# Designing a minibinder against a DinB family protein

The target is a DinB family protein from a Saprospiraceae bacterium.

Target sequence: MNLPLEYFIARFEENFTVFKGIFNDLNPGLYNWKQSDDKWSLLEIICHLVDEEREDFRRRLQFVVNNEAGQPPGINPVQWVIERSYSTQDYESKIKEFINERQASLEFLETIDPATLDNFYEHPSLGKLNGHHFLNNWLAHDYLHIKQATRLKYDLLSARGGVGLAYAGTWK

Starting binder: MFDVDRVRERIREAARKHGGDVRAVQNELADEDDDEIQILGTSFLMDYDDEGLRALADDDDADDLF

Co-folded model of the target and the binder:
């Protein structure tokens, strides 16, 4: 038994508020901070969220729900980091982009006939991938990025707060 | 600057280990502790079939295939 579409809409609305709170950084020097070159800053995370919202999750769900022929348009999330210059984008502009993209996503989700979530395309290696597959993985993607961004803020606090965090607990 | 080559090599390593089996590589990368590798690796695979992923794994100069 699948969770209803209304469940996902409510969770994406909640997460929209959470992301806005996470990315609302009034100190310009902090949105570029990261633990190491192996990690993303808040700026890089929001760039990825914008591109994945518009070109991956929303687009692939549209592809399936609308019963489009063939294969969904390709994505290149690894190359986009470099090709689209994530580390040097304008932070305020990316926040506005994300707000616009999530609003468009919520409007789109409101139009879906729930029966069309059973539509699918055939992935050559992964088999049938239906609307439920993309909807559930899209919500999971939100939570993984909320975790990532929250950990980034915890690590920033640890690096710059000037006191140890043992009283609250160590993030494992 | 974010090191995309590290992500590319991790994907190639997993692909070599599993002989280009997309589902097996996805399952391995889904368990990755490194958030950036996990997220980029699993979504990257959505555009690959086993043959394409094997080709990526077998070509030492495969960076232009990413």
């Amino acid at each position: 038994m699948n969770l209803p579409l209304e469940y996902f809409i409510a969770r994406f609305e909640e997460n929209f508020t959470v992301f806005k709170g996470i990315f609302n950084d009034l100190n310009p020097g902090l949105y570029n901070w990261k633990q190491s070159d192996d990690k993303w800053s808040l700026l890089e995370i929001i760039c990825h969220l914008v591109d994945e919202e518009r070109e991956d999750f929303r687009r692939r769900l549209q592809f399936v729900v609308n019963n489009e022929a063939g294969q969904p348009p390709g994505i290149n999330p690894v190359q986009w980091v470099i090709e689209r210059s994530y580390s040097t984008q304008d932070y305020e502009s990316k926040i506005k982009e994300f707000i616009n993209e999530r609003q468009a996503s919520l409007e789109f989700l409101e139009t879906i006939d729930p029966a069309t979530l059973d539509n699918f395309y055939e992935h050559p290696s992964l088999g049938k991938l239906n609307g439920h597959h993309f909807l559930n993985n899209w919500l999971a993607h939100d939570y993984l990025h909320i975790k990532q961004a929250t950990r980034l803020k915890y690590d920033l606090l640890s690096a710059r707060g000037g006191v140890g965090l043992a009283y609250a607990g160590t993030w494992k | 600057m974010f090191d995309v080559d590290r992500v590319r090599e991790r994907i190639r390593e997993a692909a070599r280990k599993h002989g280009g089996d997309v589902r097996a590589v996805q399952n391995e990368l889904a368990d990755e502790d490194d958030d950036e590798i996990q997220i980029l690796g699993t979504s990257f695979l959505m555009d690959y079939d086993d043959e394409g992923l094997r080709a990526l794994a077998d070509d030492d100069d495969a960076d232009d295939l990413f």

All structures and binding effects here are computed predictions, not experimental findings.

## Helices 1 and 3

What do Arg6Lys in the binder's helix 1 and Ser43Asn in helix 3 do? Binding is predicted to stay about the same, so the starting design remains the parent sequence, the best so far. Lys6 preserves the salt bridge to target Asp38. Ser43 only grazes the target, whereas Asn43 hydrogen-bonds to its Glu52 and His141, but binder Met46 loses touch with target Leu126.

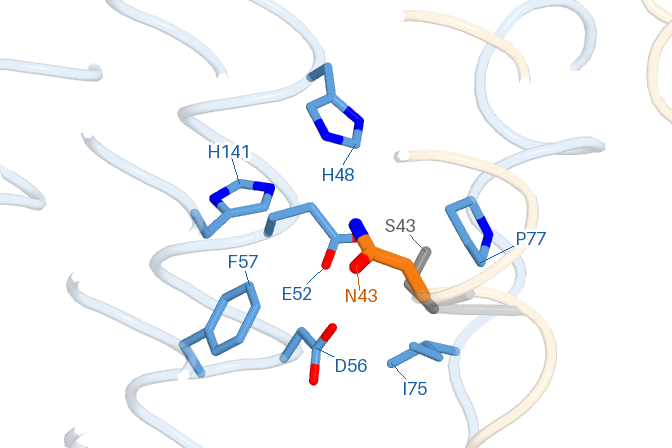
Ser43Asn near Glu52 and His141, with the old side chain gray, the new one orange and target residues blue. Throughout, dashed lines are the polar contacts of just the one model drawn; only those that persist from model to model count as bonds in the text.

How does a variant with Arg6Asn, Asp34Pro, Leu40Lys and Met46Gln fare? It is predicted to weaken binding severely, and no reliable complex emerges. In the parent, Leu40 rests against target Trp40, Pro77, Val78 and Val81, and Met46 against target Leu126 and Phe134. Polar replacements probably suit these greasy patches poorly, though no single swap can be blamed.

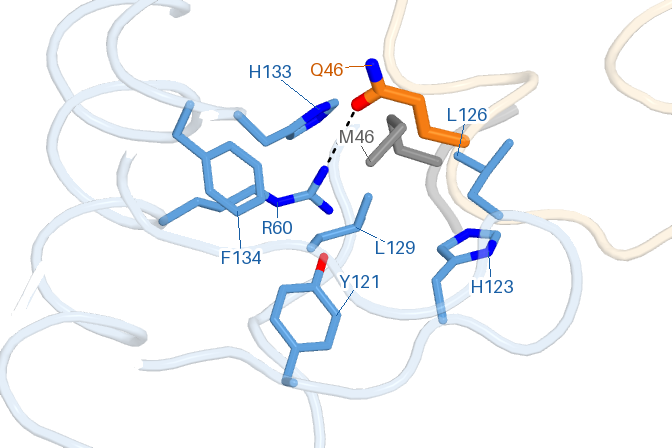
Met46Gln with target His123, Leu126 and Phe134.

What about Arg6Lys with Ile39Leu, Leu40Val and Phe44Leu? Predicted binding is essentially unchanged. On the target, Leu39 trades His48 for Leu144, Val40 no longer reaches Val81, and Leu44 shifts from Val78 to Asn76 and Pro77. These helix 3 positions seem to tolerate modest hydrophobic reshaping.

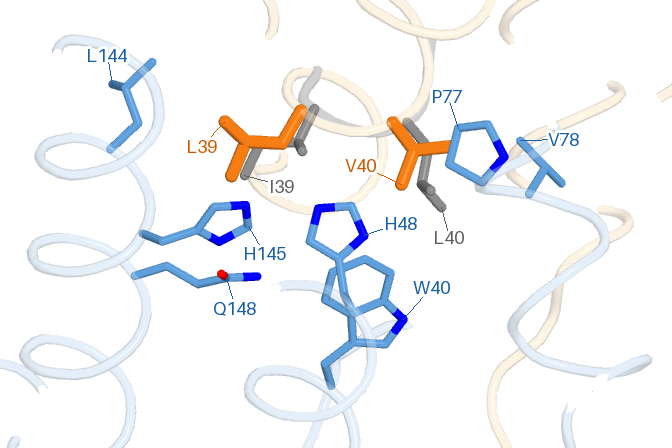
Leu40Val and Ile39Leu with target Trp40, Pro77, Leu144 and His145.

What if Arg6Lys accompanies Leu40Trp? The pair is predicted to weaken binding. The new tryptophan reaches target His48 but loses Pro77, and binder Phe44 comes away from target Val78. Since Lys6 also appears in neutral variants, the bulky ring is the likelier cause.

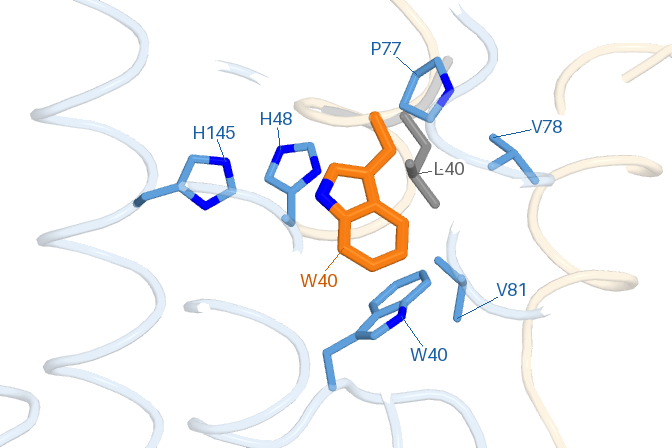
Leu40Trp with target Trp40, His48 and Pro77.

Do Phe2Pro and Ser43Gln make a difference? Little change in binding is predicted. Pro2 gives up the phenylalanine's packing on target Asp38, Lys39, Trp40 and Val81. Gln43 lies against target Glu52 and Phe57 and hydrogen-bonds to His141, so loss and gain may cancel.

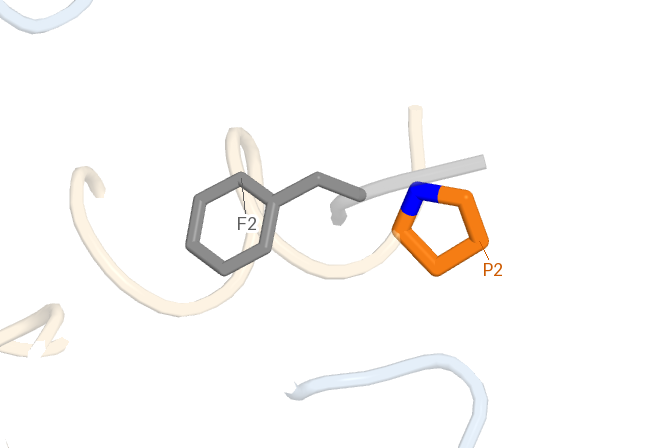
Phe2Pro, with the old binder laid onto the new pose and no target residue close enough to draw.

How about Val4Leu with Leu40Thr? Again, predicted binding holds level. Leu4 keeps target Ile82 and exchanges Val81 for Val78 and Gln79. Thr40, like the similarly shaped valine, still touches target Trp40, Pro77 and Val78.

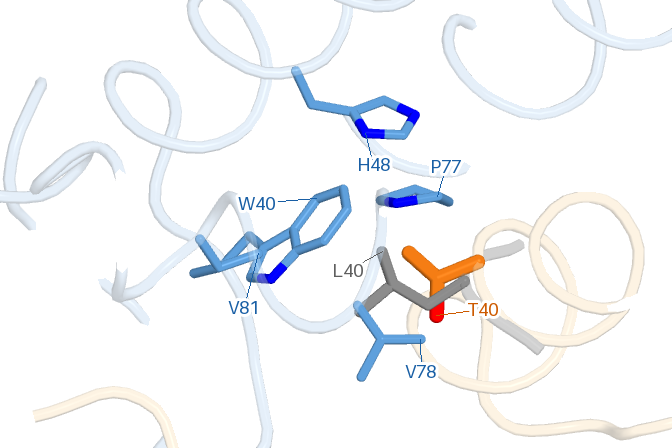
Leu40Thr with target Trp40, Pro77 and Val78.

What follows from Asp34Glu, Ile39Val, Leu40Ile and Asp50His? Weaker binding is predicted. Glu34 makes no lasting contact, while Val39 and Ile40 pack much as the tolerated Leu39 and Val40 do. In helix 4, His50 keeps the backbone hydrogen bond to target Ser125 but loses the aspartate's side-chain bond, a plausible contributor.

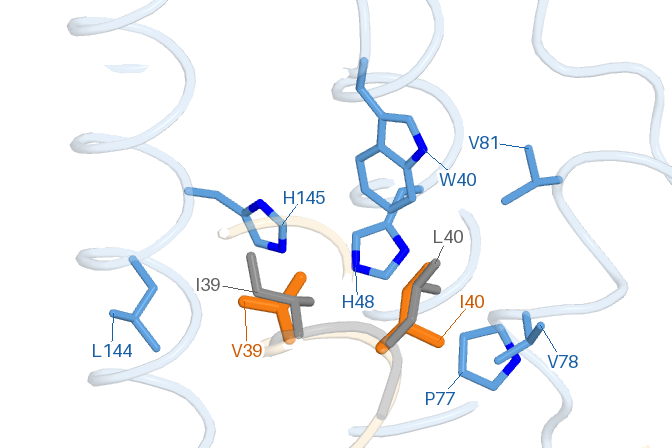
Leu40Ile and Ile39Val with target Trp40, Val78, Leu144 and His145.

## The charged positions and their neighbors

What happens with Asp35Trp, Glu36Lys, Ile39Gln and Tyr48Leu? This variant is predicted to weaken binding drastically, leaving no credible pose. The parent's Asp35 and Glu36 form salt bridges with target Lys147 and Lys39, respectively. Removing both acids and putting a positive charge beside a target lysine could explain much of the loss.

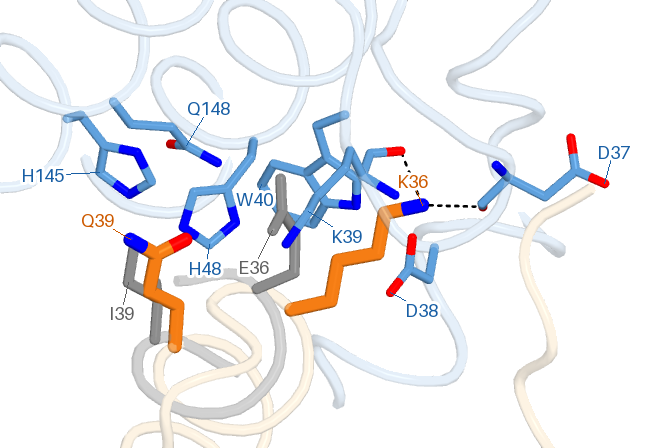
Glu36Lys and Ile39Gln with target Lys39, Trp40, His145 and Gln148.

And Asp3Val together with Asp47Ser? They are predicted to strengthen binding, and this variant becomes the parent sequence. Asp3 sits near the like-charged target Asp38, whereas Val3 packs against Asp38, Lys39 and Trp40, partly taking over from binder Phe2. Ser47 loses the salt bridge to target Arg60 but still hydrogen-bonds to the Ile75 backbone. Relief of repulsion is a likely explanation, although neither swap is tested alone.

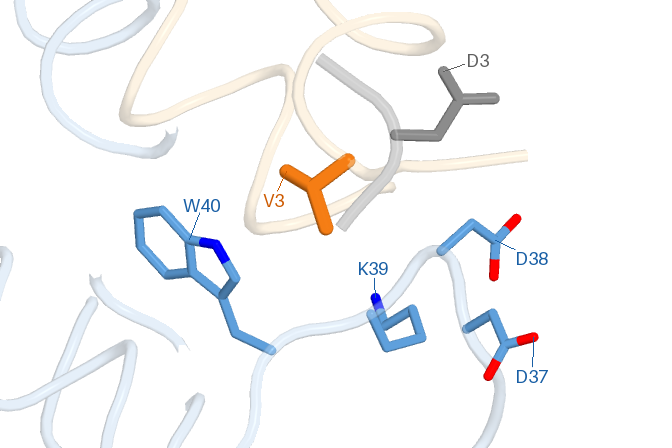
Asp3Val with target Asp38, Lys39 and Trp40.

Where do Arg8Glu, Glu36Met, Leu40Arg and Phe44Ile lead? Predicted binding weakens sharply, with no dependable model of the complex. In the parent, Arg8 hydrogen-bonds to target Gln79, and Glu36 to target Gln148 and the Trp40 backbone. Methionine cannot match those glutamate bonds, and Arg40 would bring charge into a hydrophobic patch.

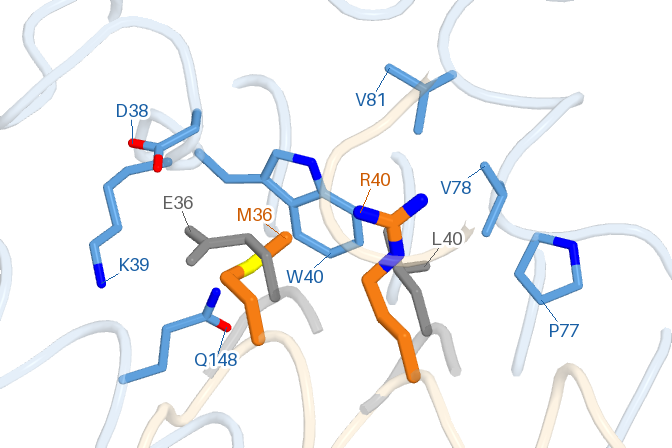
Glu36Met and Leu40Arg with target Lys39, Trp40, Pro77 and Gln148.

What comes of combining Arg6Lys, Arg8Lys, Ser43Asn and Phe44Leu? The set is predicted to strengthen binding and is carried forward as the new parent sequence. Lys6 still hydrogen-bonds to the target's Asp38 backbone, though the salt bridge goes. Lys8 keeps the bond to target Gln79 and adds packing on Val78. Asn43 bonds to target Glu52, and Leu44 extends from Val78 to Asn76 and Pro77. Fuller coverage of this stretch may help, but all these swaps except Arg8Lys also occur in neutral variants, so the credit stays with the combination.

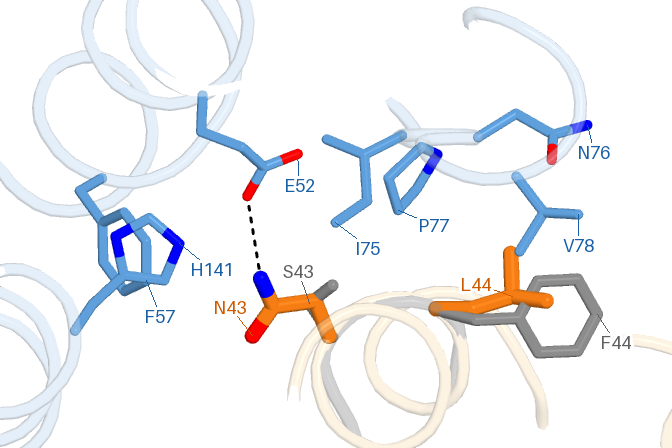
Ser43Asn and Phe44Leu with target Glu52, Asn76, Pro77 and Val78.

## Helices 2 and 3 and the C-terminal region

How do Arg23Phe, Ile39Phe, Met46Val and Phe66Ile affect things? They are predicted to weaken binding greatly, and the pose becomes uncertain. Phe23 cannot make the arginine's hydrogen bond to the target's Leu126 backbone. Phe39 may crowd target Leu144 and His145, while Val46 may be too short to reach Phe134.

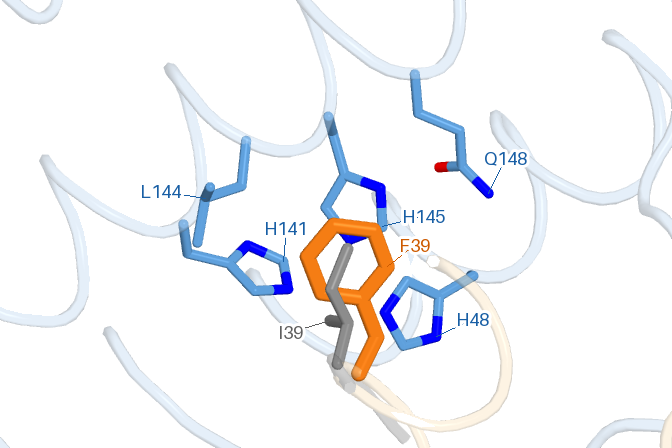
Ile39Phe with target His141, Leu144 and His145.

What of Gln26Asp, Leu40Tyr, Met46Phe and Asp50Ala? A steep loss of binding is predicted, without a trustworthy pose. Rigid rings replace the side chains resting on target Trp40 and Pro77 and on Leu126 and Phe134, where they may fit badly. Ala50 also lacks a side chain able to hydrogen-bond to target Ser125.

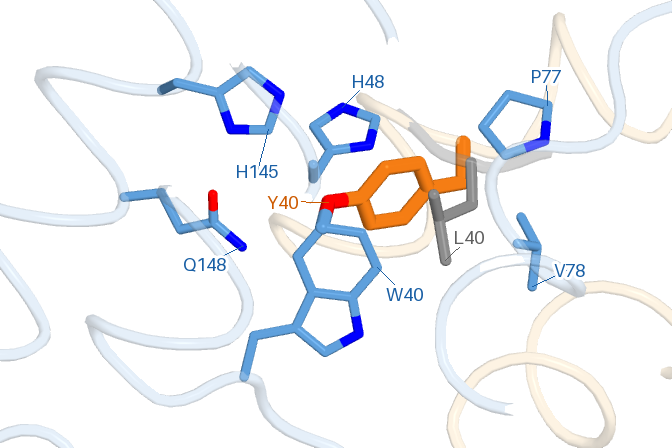
Leu40Tyr with target Trp40, His48 and Pro77.

What is the effect of Asp35Asn, Leu40Glu, Leu44Ala and Met46Leu? These are predicted to weaken binding heavily, and no convincing complex forms. Asn35 lacks the charge to pair with target Lys147. Glu40 and Ala44 would also strip hydrophobic cover from around target Pro77, so several causes are possible.

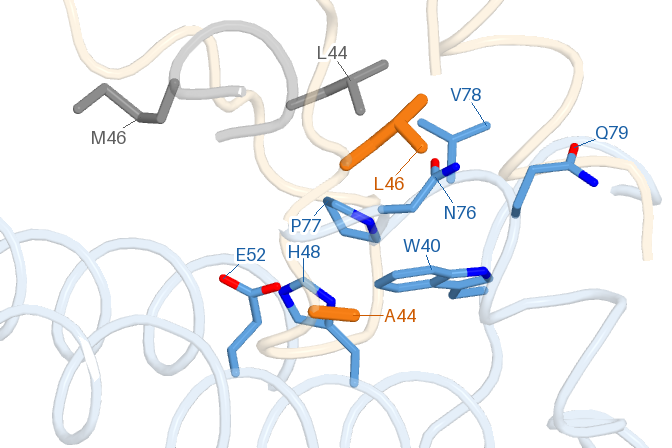
Met46Leu and Leu44Ala, with the variant laid onto the earlier design's pose and target Asn76, Pro77 and Val78 drawn.

How does Met46Gln fare alongside Phe66Tyr? Binding is predicted to weaken. Gln46 retains the backbone hydrogen bond to target His123 but loses the packing on Leu126 and Phe134, suggesting that methionine's nonpolar chain matters. The C-terminal Tyr66 also loses a backbone bond to target Asn76, which may contribute.

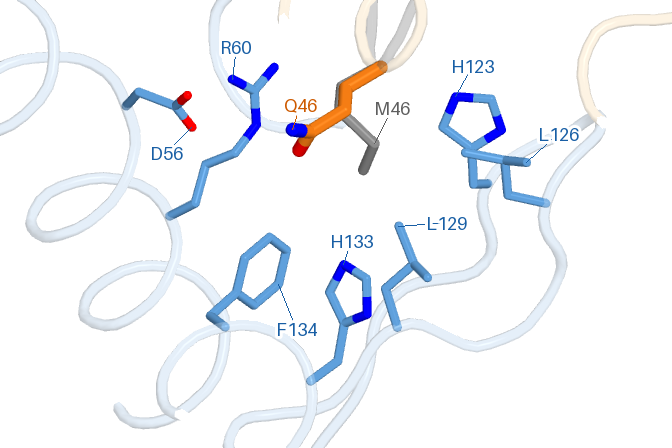
Met46Gln with target His123, Leu126 and Phe134.

What do Glu36Met and Ile39Gln do as a pair? They are predicted to weaken binding. Met36 still lies against target Lys39 and Trp40, but the glutamate's salt bridge and hydrogen bonds disappear. Binder Asp35 switches from target Lys147 to Lys39. Gln39 gains a hydrogen bond to target His145, apparently too little to compensate.

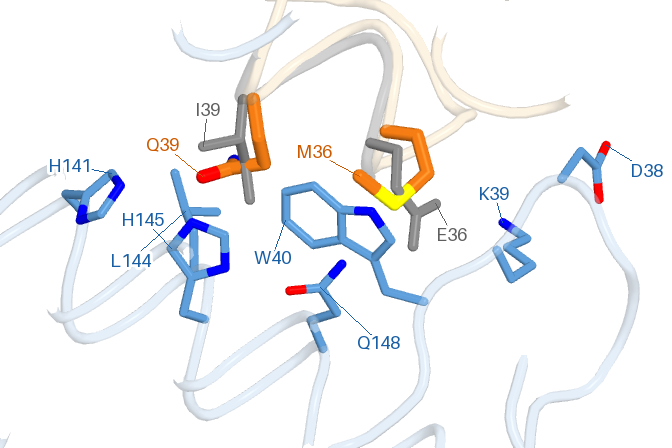
Glu36Met and Ile39Gln with target Lys39, Trp40, His145 and Gln148.

Do Gln26Leu and Leu29Ile in helix 2 matter? Predicted binding is much the same, so the parent sequence stays. Leu26 settles against target Leu126, which the glutamine only brushes, without evident benefit. Position 29 makes no sustained target contact in either form.

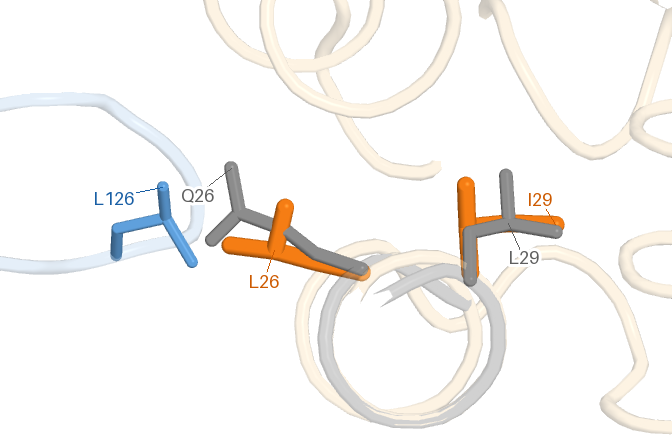
Gln26Leu and Leu29Ile with target Leu126.

## What this target wants from a binder

The best design carries Asp3Val, Arg6Lys, Arg8Lys, Ser43Asn, Phe44Leu and Asp47Ser. It has a confidently modeled interface and is predicted to bind more strongly than the start.

Final binder: MFVVDKVKERIREAARKHGGDVRAVQNELADEDDDEIQILGTNLLMSYDDEGLRALADDDDADDLF

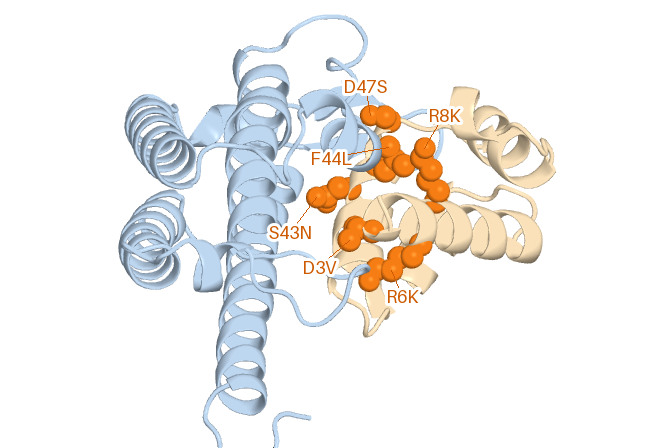
The final complex, with the target pale blue, the binder pale orange and side chains that differ from the start as orange spheres.

Because swaps always come in groups, preferences at single positions are inferences. The predictions favor a helix 3 with acids at 35 and 36, facing target Lys147 and Lys39. They favor medium aliphatic residues at 39, against target Leu144 and His145, and at 40 and 44, around target Pro77. Asn43 supplies a hydrogen bond to target Glu52, and flexible, nonpolar Met46 fits against target Leu126 and Phe134. Every variant that replaces binder Asp35, Glu36 or Met46 is predicted to bind more weakly.

Elsewhere, the predictions favor a small hydrophobic residue at 3, lysines at 6 and 8, and retaining Arg23 and Asp50 for their hydrogen bonds to target Leu126 and Ser125. Position 47 can do without its salt bridge. They argue against an acid at 3 beside target Asp38, charged or aromatic residues at binder position 40, and trading the polar contacts of Glu36 for packing alone.